Scientist: A glutamate on a helix of YscG, a type 3 secretion chaperone from Yersinia enterocolitica, hydrogen-bonds to the backbone at the start of this minibinder's second helix.

The target is: MKYKLNVLLAEIALIGTGNHCHEEANCIAEWLHLKGEEEAVQLIQLSSLMNRGDYASALQQGNKSTYPDLEPWLALCEYRLGLGNALESRLNRLATSQDPRIQTFVNGMKEQLKT

The starting binder, our first baseline, is: DDFLDENSDVGRFVKKNFYFGFYELYMDEGLTLDQIEDFVIDLIDKELEKVEDEDAKFLRRLKKAVKKLFKVLKKKLKEVEAAQ

This is the structural model for those sequences.
Amino acid sequence: MKYKLNVLLAEIALIGTGNHCHEEANCIAEWLHLKGEEEAVQLIQLSSLMNRGDYASALQQGNKSTYPDLEPWLALCEYRLGLGNALESRLNRLATSQDPRIQTFVNGMKEQLKT
Amino acid sequence: DDFLDENSDVGRFVKKNFYFGFYELYMDEGLTLDQIEDFVIDLIDKELEKVEDEDAKFLRRLKKAVKKLFKVLKKKLKEVEAAQ
């Protein structure tokens, strides 16, 4: 069993972004950037922006990346921004994902969108 | 019904999908939050031994940030335990 500092730090930073500790989470993200953990940096930054209500900046930043595990976060941004066409297009693209976590997310979001 | 209001804390979704190391220490191995904090702080202190000046100042800032985050997490855990 191996516990890596950078994995634990990323997890702690994400907890922080959900609990108003954005400066502390950013400090962790700076460290992770120096260590080359760019997917974790992106995730922490997206989570911080979204928890502060800045979904537009989170979506703009996230659309510049190629990290498939972050796609549900971008879909949530589109939902909160009322970008129905972009959200539906993303969900349709994600529906063919081989990742059962992504498929579960897509199915749940599509059910939530039905009236 | 607003799906995002019940899941407005994006951290809860991410915790479910990405917290493998923390979850294993806490839930599977039964470490307390104090023990996990001590483990992380010890790792940071080992990095501090390798650096001086501005890098050391950054790592001390990182250590303070980690300690504050564990304080918040411990407070939340006590609130959950009291509600049970």

Colleague: Every structure and binding effect we discuss is computed; none is measured.

Scientist: What do the binder mutations F3->T and L4->F do in the opening loop?

Colleague: Predicted binding is about the same, so the baseline stays. The pose shifts: position 3 trades the target's L76 and Q112 for N51, and position 4 moves from target Y79 to M50 and L76.

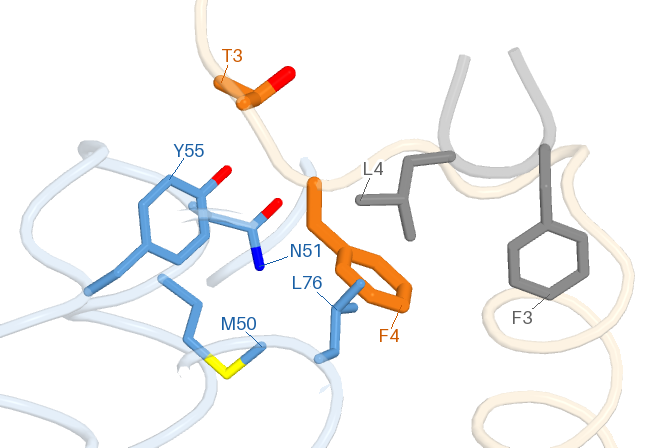
F3->T and L4->F near target M50, N51, Y55 and L76, with old side chains gray, new ones orange and target residues blue. Throughout, dashed lines are the polar contacts of just the one model drawn; only those that persist from model to model count as bonds in the text.

Scientist: And L25->F in helix 2 with E47->M in helix 3?

Colleague: The model sees little difference, and neither is kept. F25 adds target E11 to its Y3 and L8 contacts, and M47 lies against target L5 and W31. The backbone hydrogen bonds to E11 disappear, perhaps offsetting the added packing.

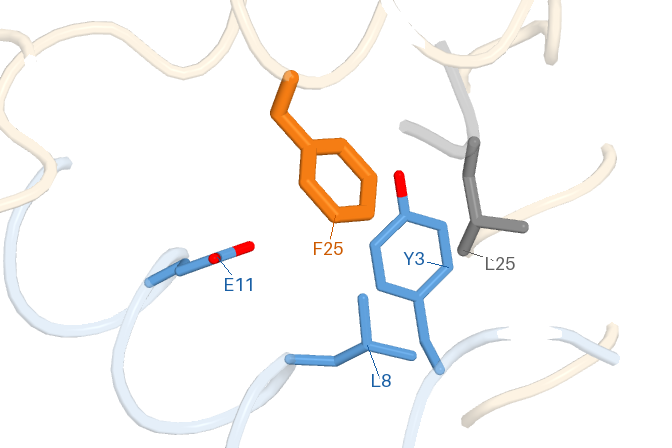
L25->F beside target Y3, L8 and E11.

Scientist: How does L69->F fare in helix 4?

Colleague: It is an equivalent predicted binder, so leucine stays. The ring keeps target I12 but exchanges C21 and E24 for I15 and G16. The pose shifts, possibly to accommodate its bulk.

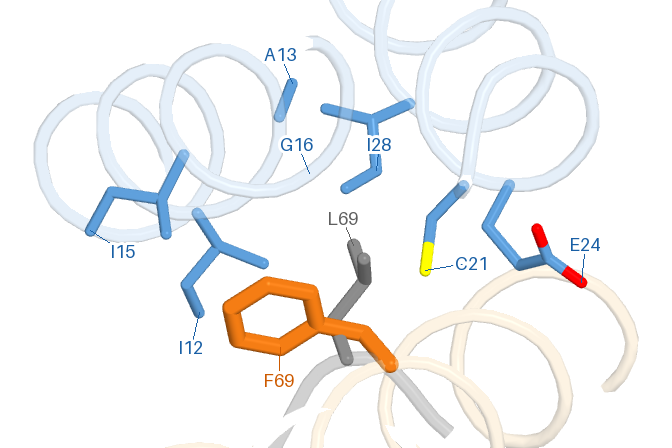
L69->F among target I12, I15, G16, C21 and E24.

Scientist: What about F58->K, earlier in that helix?

Colleague: It is about as likely to bind, by the model, and is set aside. Phenylalanine covers target E30, W31 and L34, while lysine holds only L34. The salt bridges from binder R61 and K68 also go, and the contacts don't explain why this costs so little.

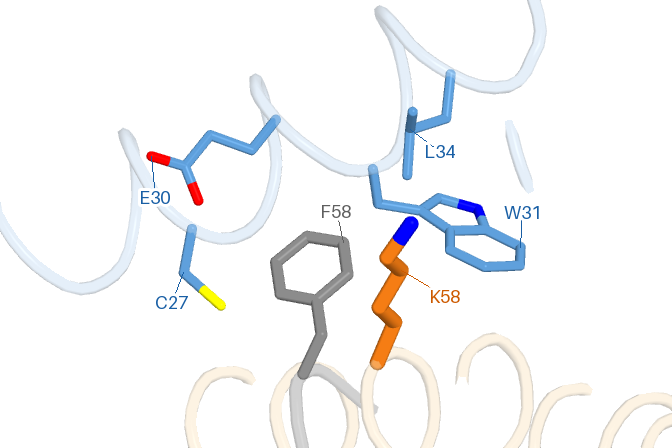
F58->K near target E30, W31 and L34.

Scientist: Suppose helix 1 takes V14->F and the following loop takes Y19->W?

Colleague: The prediction holds level, as does the baseline. F14 extends from target W73 to P72, L76 and F105, while W19 keeps target E11 and I15 but loses L14. Larger aromatics bring no net benefit here.

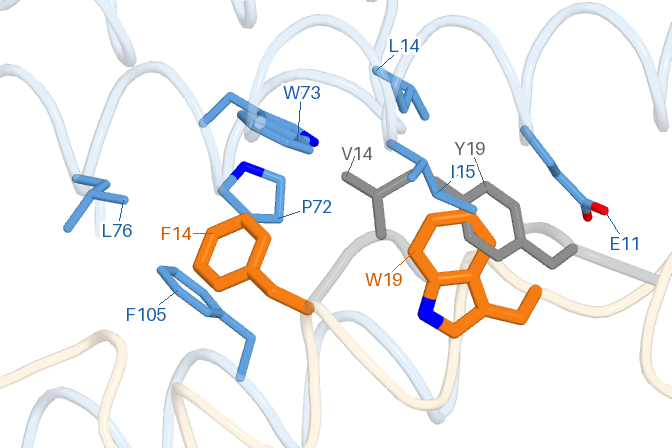
V14->F and Y19->W with target E11, I15, W73 and F105.

Scientist: What happens with Y19->A and F58->V?

Colleague: That is a better predicted binder, and it becomes the baseline. A19 gives up tyrosine's contacts with target E11, L14 and I15, while the compact V58 still covers target E30, W31 and L34. Smaller side chains may let the helices settle more easily, but the trial cannot divide the credit.

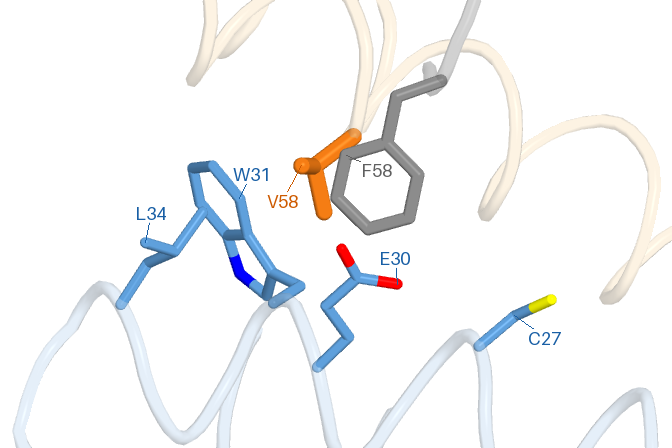
F58->V against target E30, W31 and L34.

Scientist: And V58->Q with R61->Q, both in helix 4?

Colleague: The design is less likely to bind, by the model, so both are dropped. Q58 hydrogen-bonds to target E30 and the C27 backbone while still touching W31 and L34, but Q61 loses arginine's salt bridge to E30. Either the missing charge or a polar group on a greasy patch could be responsible.

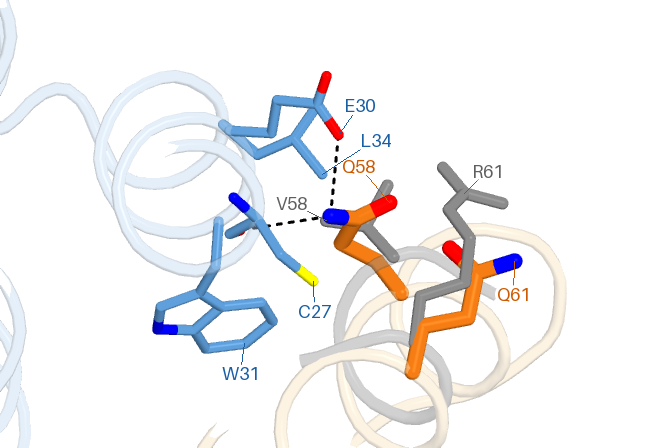
V58->Q and R61->Q facing target C27, E30, W31 and L34.

Scientist: What of D2->S in the opening loop and F13->V in helix 1?

Colleague: Predicted binding hardly moves, and the baseline stands. Neither old residue has a stable target contact in this baseline. S2 only grazes target R80, and V13 target R101 and T104, so little seems to be at stake.

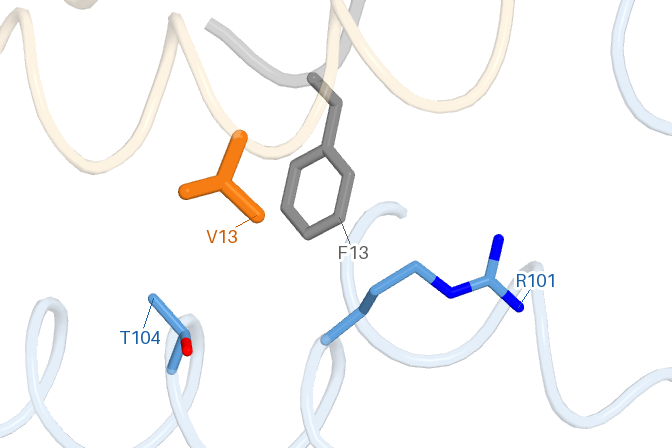
F13->V near target R101 and T104.

Scientist: How about L69->I alone?

Colleague: It makes a slightly better predicted binder and is carried forward. Isoleucine meets the same target residues as leucine: I12, G16, C21 and E24. Branching closer to the backbone may fit that surface a little more snugly.

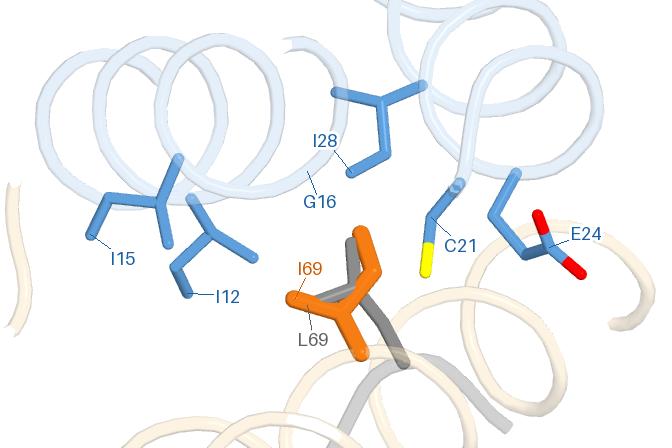
L69->I among target I12, G16, C21 and E24.

Scientist: Then the binder's E24->F in helix 2, with I69->A?

Colleague: This is a poorer predicted binder, and it is discarded. F24 loses glutamate's salt bridge to target K2 and its contact with Y3, while A69 scarcely reaches target I12. The pose shifts and the backbone bonds to target E11 break. Either mutation could be removing an anchor.

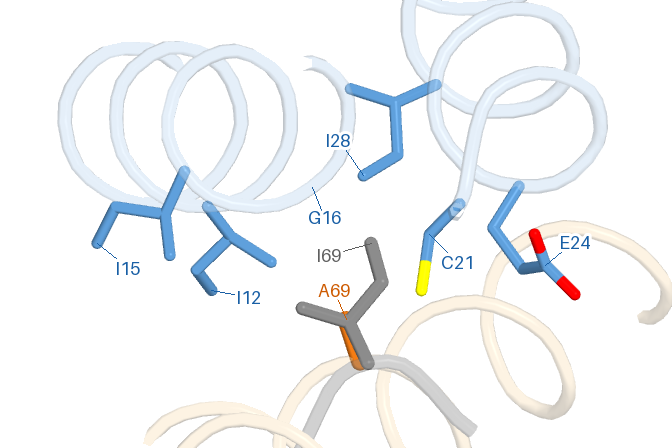
I69->A facing target I12, G16, C21 and E24.

Scientist: What do V10->I in helix 1 and E47->V in helix 3 give?

Colleague: Much the same predicted binding, so neither is retained. I10 adds target M50 to W73, while V47 keeps target W31 but lets go of L5. The gain and loss may cancel.

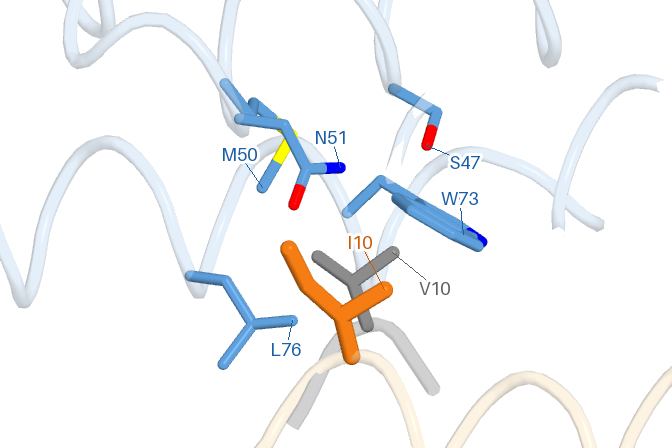
V10->I near target M50 and W73.

Scientist: And D55->I with R61->N in helix 4?

Colleague: By the model, binding is slightly less likely, so the baseline holds. Position 55 only brushes target W31 either way. The short, neutral N61 cannot form the salt bridge to target E30, a plausible cost, though binder E47 also loses its packing.

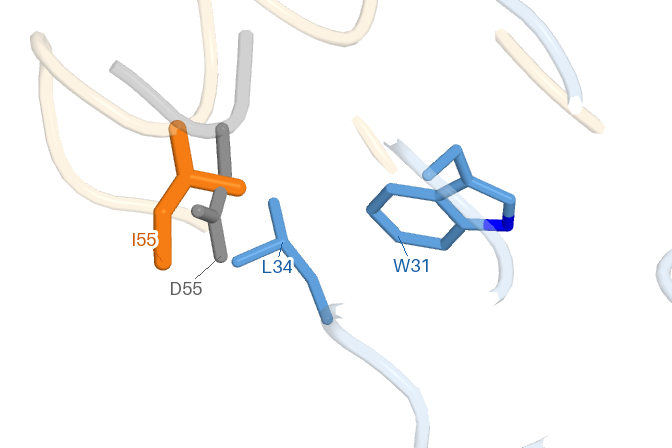
D55->I beside target W31 and L34.

Scientist: What about L43->V in the binder's helix 3, with I69->M?

Colleague: That gives a far poorer predicted binder, and neither is kept. V43 still touches target L5. M69 keeps isoleucine's partners and adds target A13, A25 and I28, but the pose shifts and helix 3 loses other contacts. The long methionine may wedge the binder out of place, although valine could share the blame.

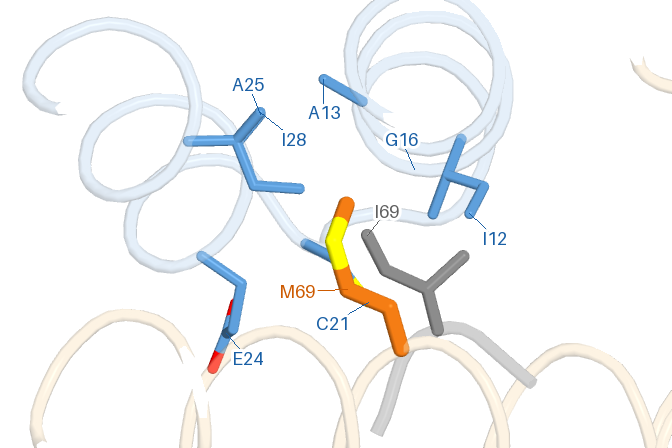
I69->M among target I12, A13, G16, A25 and I28.

Scientist: How do F18->H, in helix 1, and F20->P, starting helix 2, fare?

Colleague: Together they make the design more likely to bind, by the model, and both join the baseline. H18 keeps phenylalanine's contact with target L43 and adds packing and a hydrogen bond to W73. P20 rests against target E11 in place of a backbone hydrogen bond. Histidine offers a polar ring, and proline often suits a helix's first turn, so either may help.

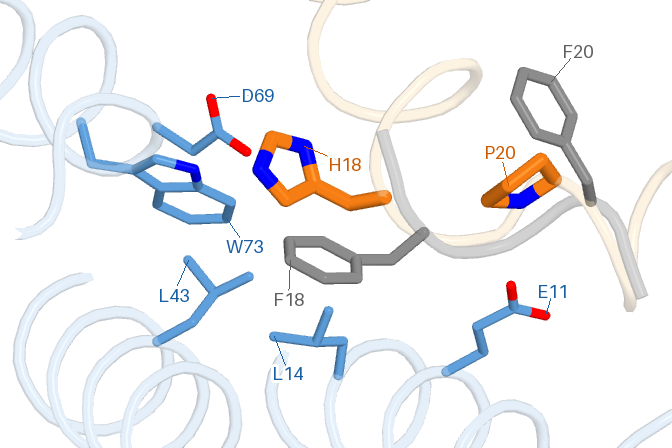
F18->H and F20->P with target E11, L43 and W73.

Scientist: And V72->W with K76->S, further along helix 4?

Colleague: The predicted binder is comparable, and the baseline is unchanged. W72 adds target H20 to C21. S76 loses lysine's packing against target N19 but preserves the hydrogen bond.

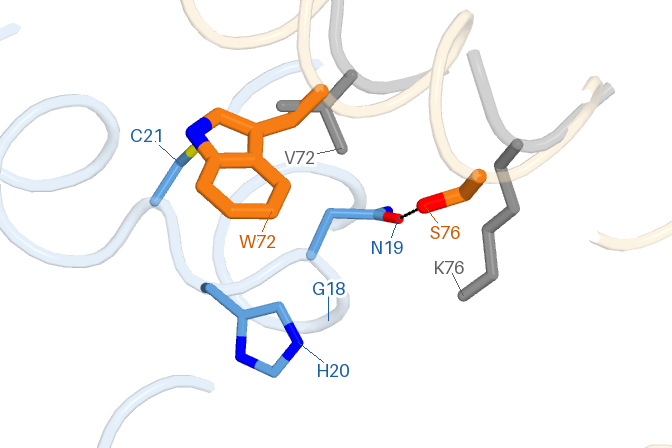
V72->W and K76->S near target N19, H20 and C21.

Scientist: What does L62->A do in the same helix?

Colleague: It leaves predicted binding about level, so leucine remains. Alanine keeps target I28 but loses L9 and W31, and binder R61's salt bridge goes too. The contacts don't account for that tolerance.

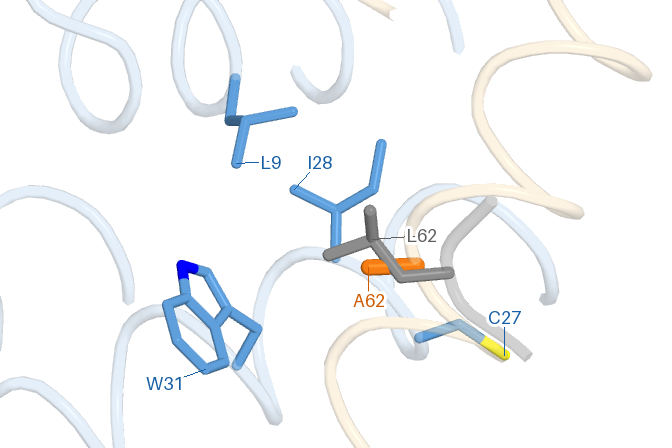
L62->A facing target L9, I28 and W31.

Scientist: What about L59->Y and K76->Y, also in helix 4?

Colleague: Binding is no more or less likely, by the model, and neither is adopted. Y59 lies on target W31 as leucine does, while Y76 loses target N19 altogether, suggesting that this hydrogen bond is dispensable.

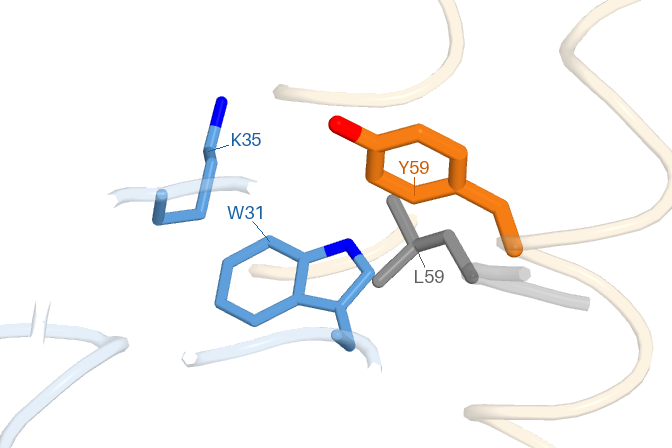
L59->Y beside target W31 and K35.

Scientist: And the binder's E24->N alone?

Colleague: It is a similar predicted binder, so glutamate stays. Asparagine no longer packs against target Y3 but still hydrogen-bonds to it, so a negative charge seems unnecessary here.

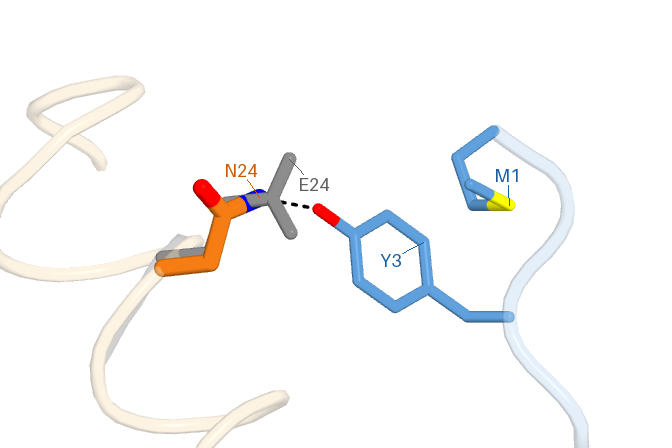
E24->N near target M1 and Y3.

Scientist: What does P20->K do at the start of helix 2?

Colleague: The prediction is essentially unchanged, and proline stays. K20 replaces packing against target E11 with a backbone hydrogen bond, which proline cannot donate. Proline itself therefore looks inessential.

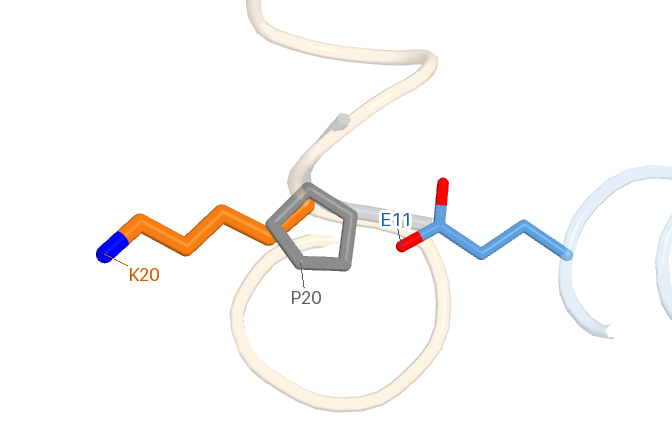
P20->K beside target E11.

Scientist: Which design comes out best overall?

Colleague: The one carrying F18->H, Y19->A, F20->P, F58->V and L69->I. It is a far better predicted binder than the start, and its interface is modelled with confidence.

Its sequence is: DDFLDENSDVGRFVKKNHAPGFYELYMDEGLTLDQIEDFVIDLIDKELEKVEDEDAKVLRRLKKAVKKIFKVLKKKLKEVEAAQ

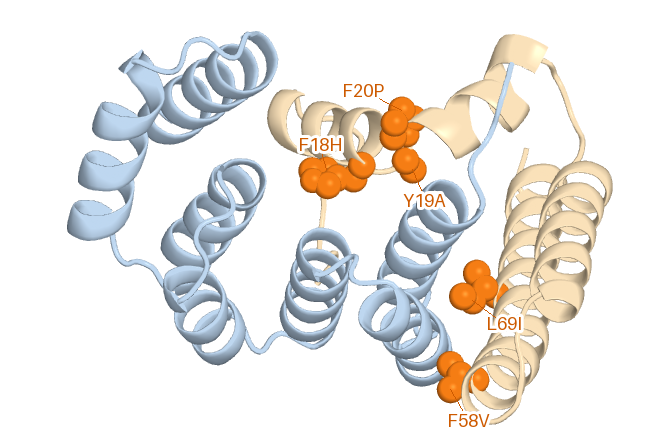
The final complex, with the target pale blue, the binder pale orange and side chains that differ from the start as orange spheres.

Scientist: So what does this target want from a binder?

Colleague: The predictions favor moderately sized hydrophobic side chains along helix 4. Binder I69 fits against target I12, G16, C21 and E24, and is the only gain isolated by a single mutation, albeit a slight one. Binder V58, L59 and L62 surround target W31. Nearby, binder R61 pairs with target E30. Both trials replacing it fare worse, though each includes another mutation, and other variants lose that bridge harmlessly.

Elsewhere, the favored design offers the backbone of G21 and F22 to target E11, with a small residue at binder position 19. It places a hydrogen-bonding ring, H18, against target W73, and a polar side chain at binder position 24 against target Y3.

The predictions argue against alanine or methionine at binder position 69, glutamine at 58, phenylalanine at 24 and valine at 43, all on evidence from paired mutations. Extra bulk at binder positions 14, 25, 59 or 72 brings no predicted gain in these trials, so fit appears to matter more than touching more of the target.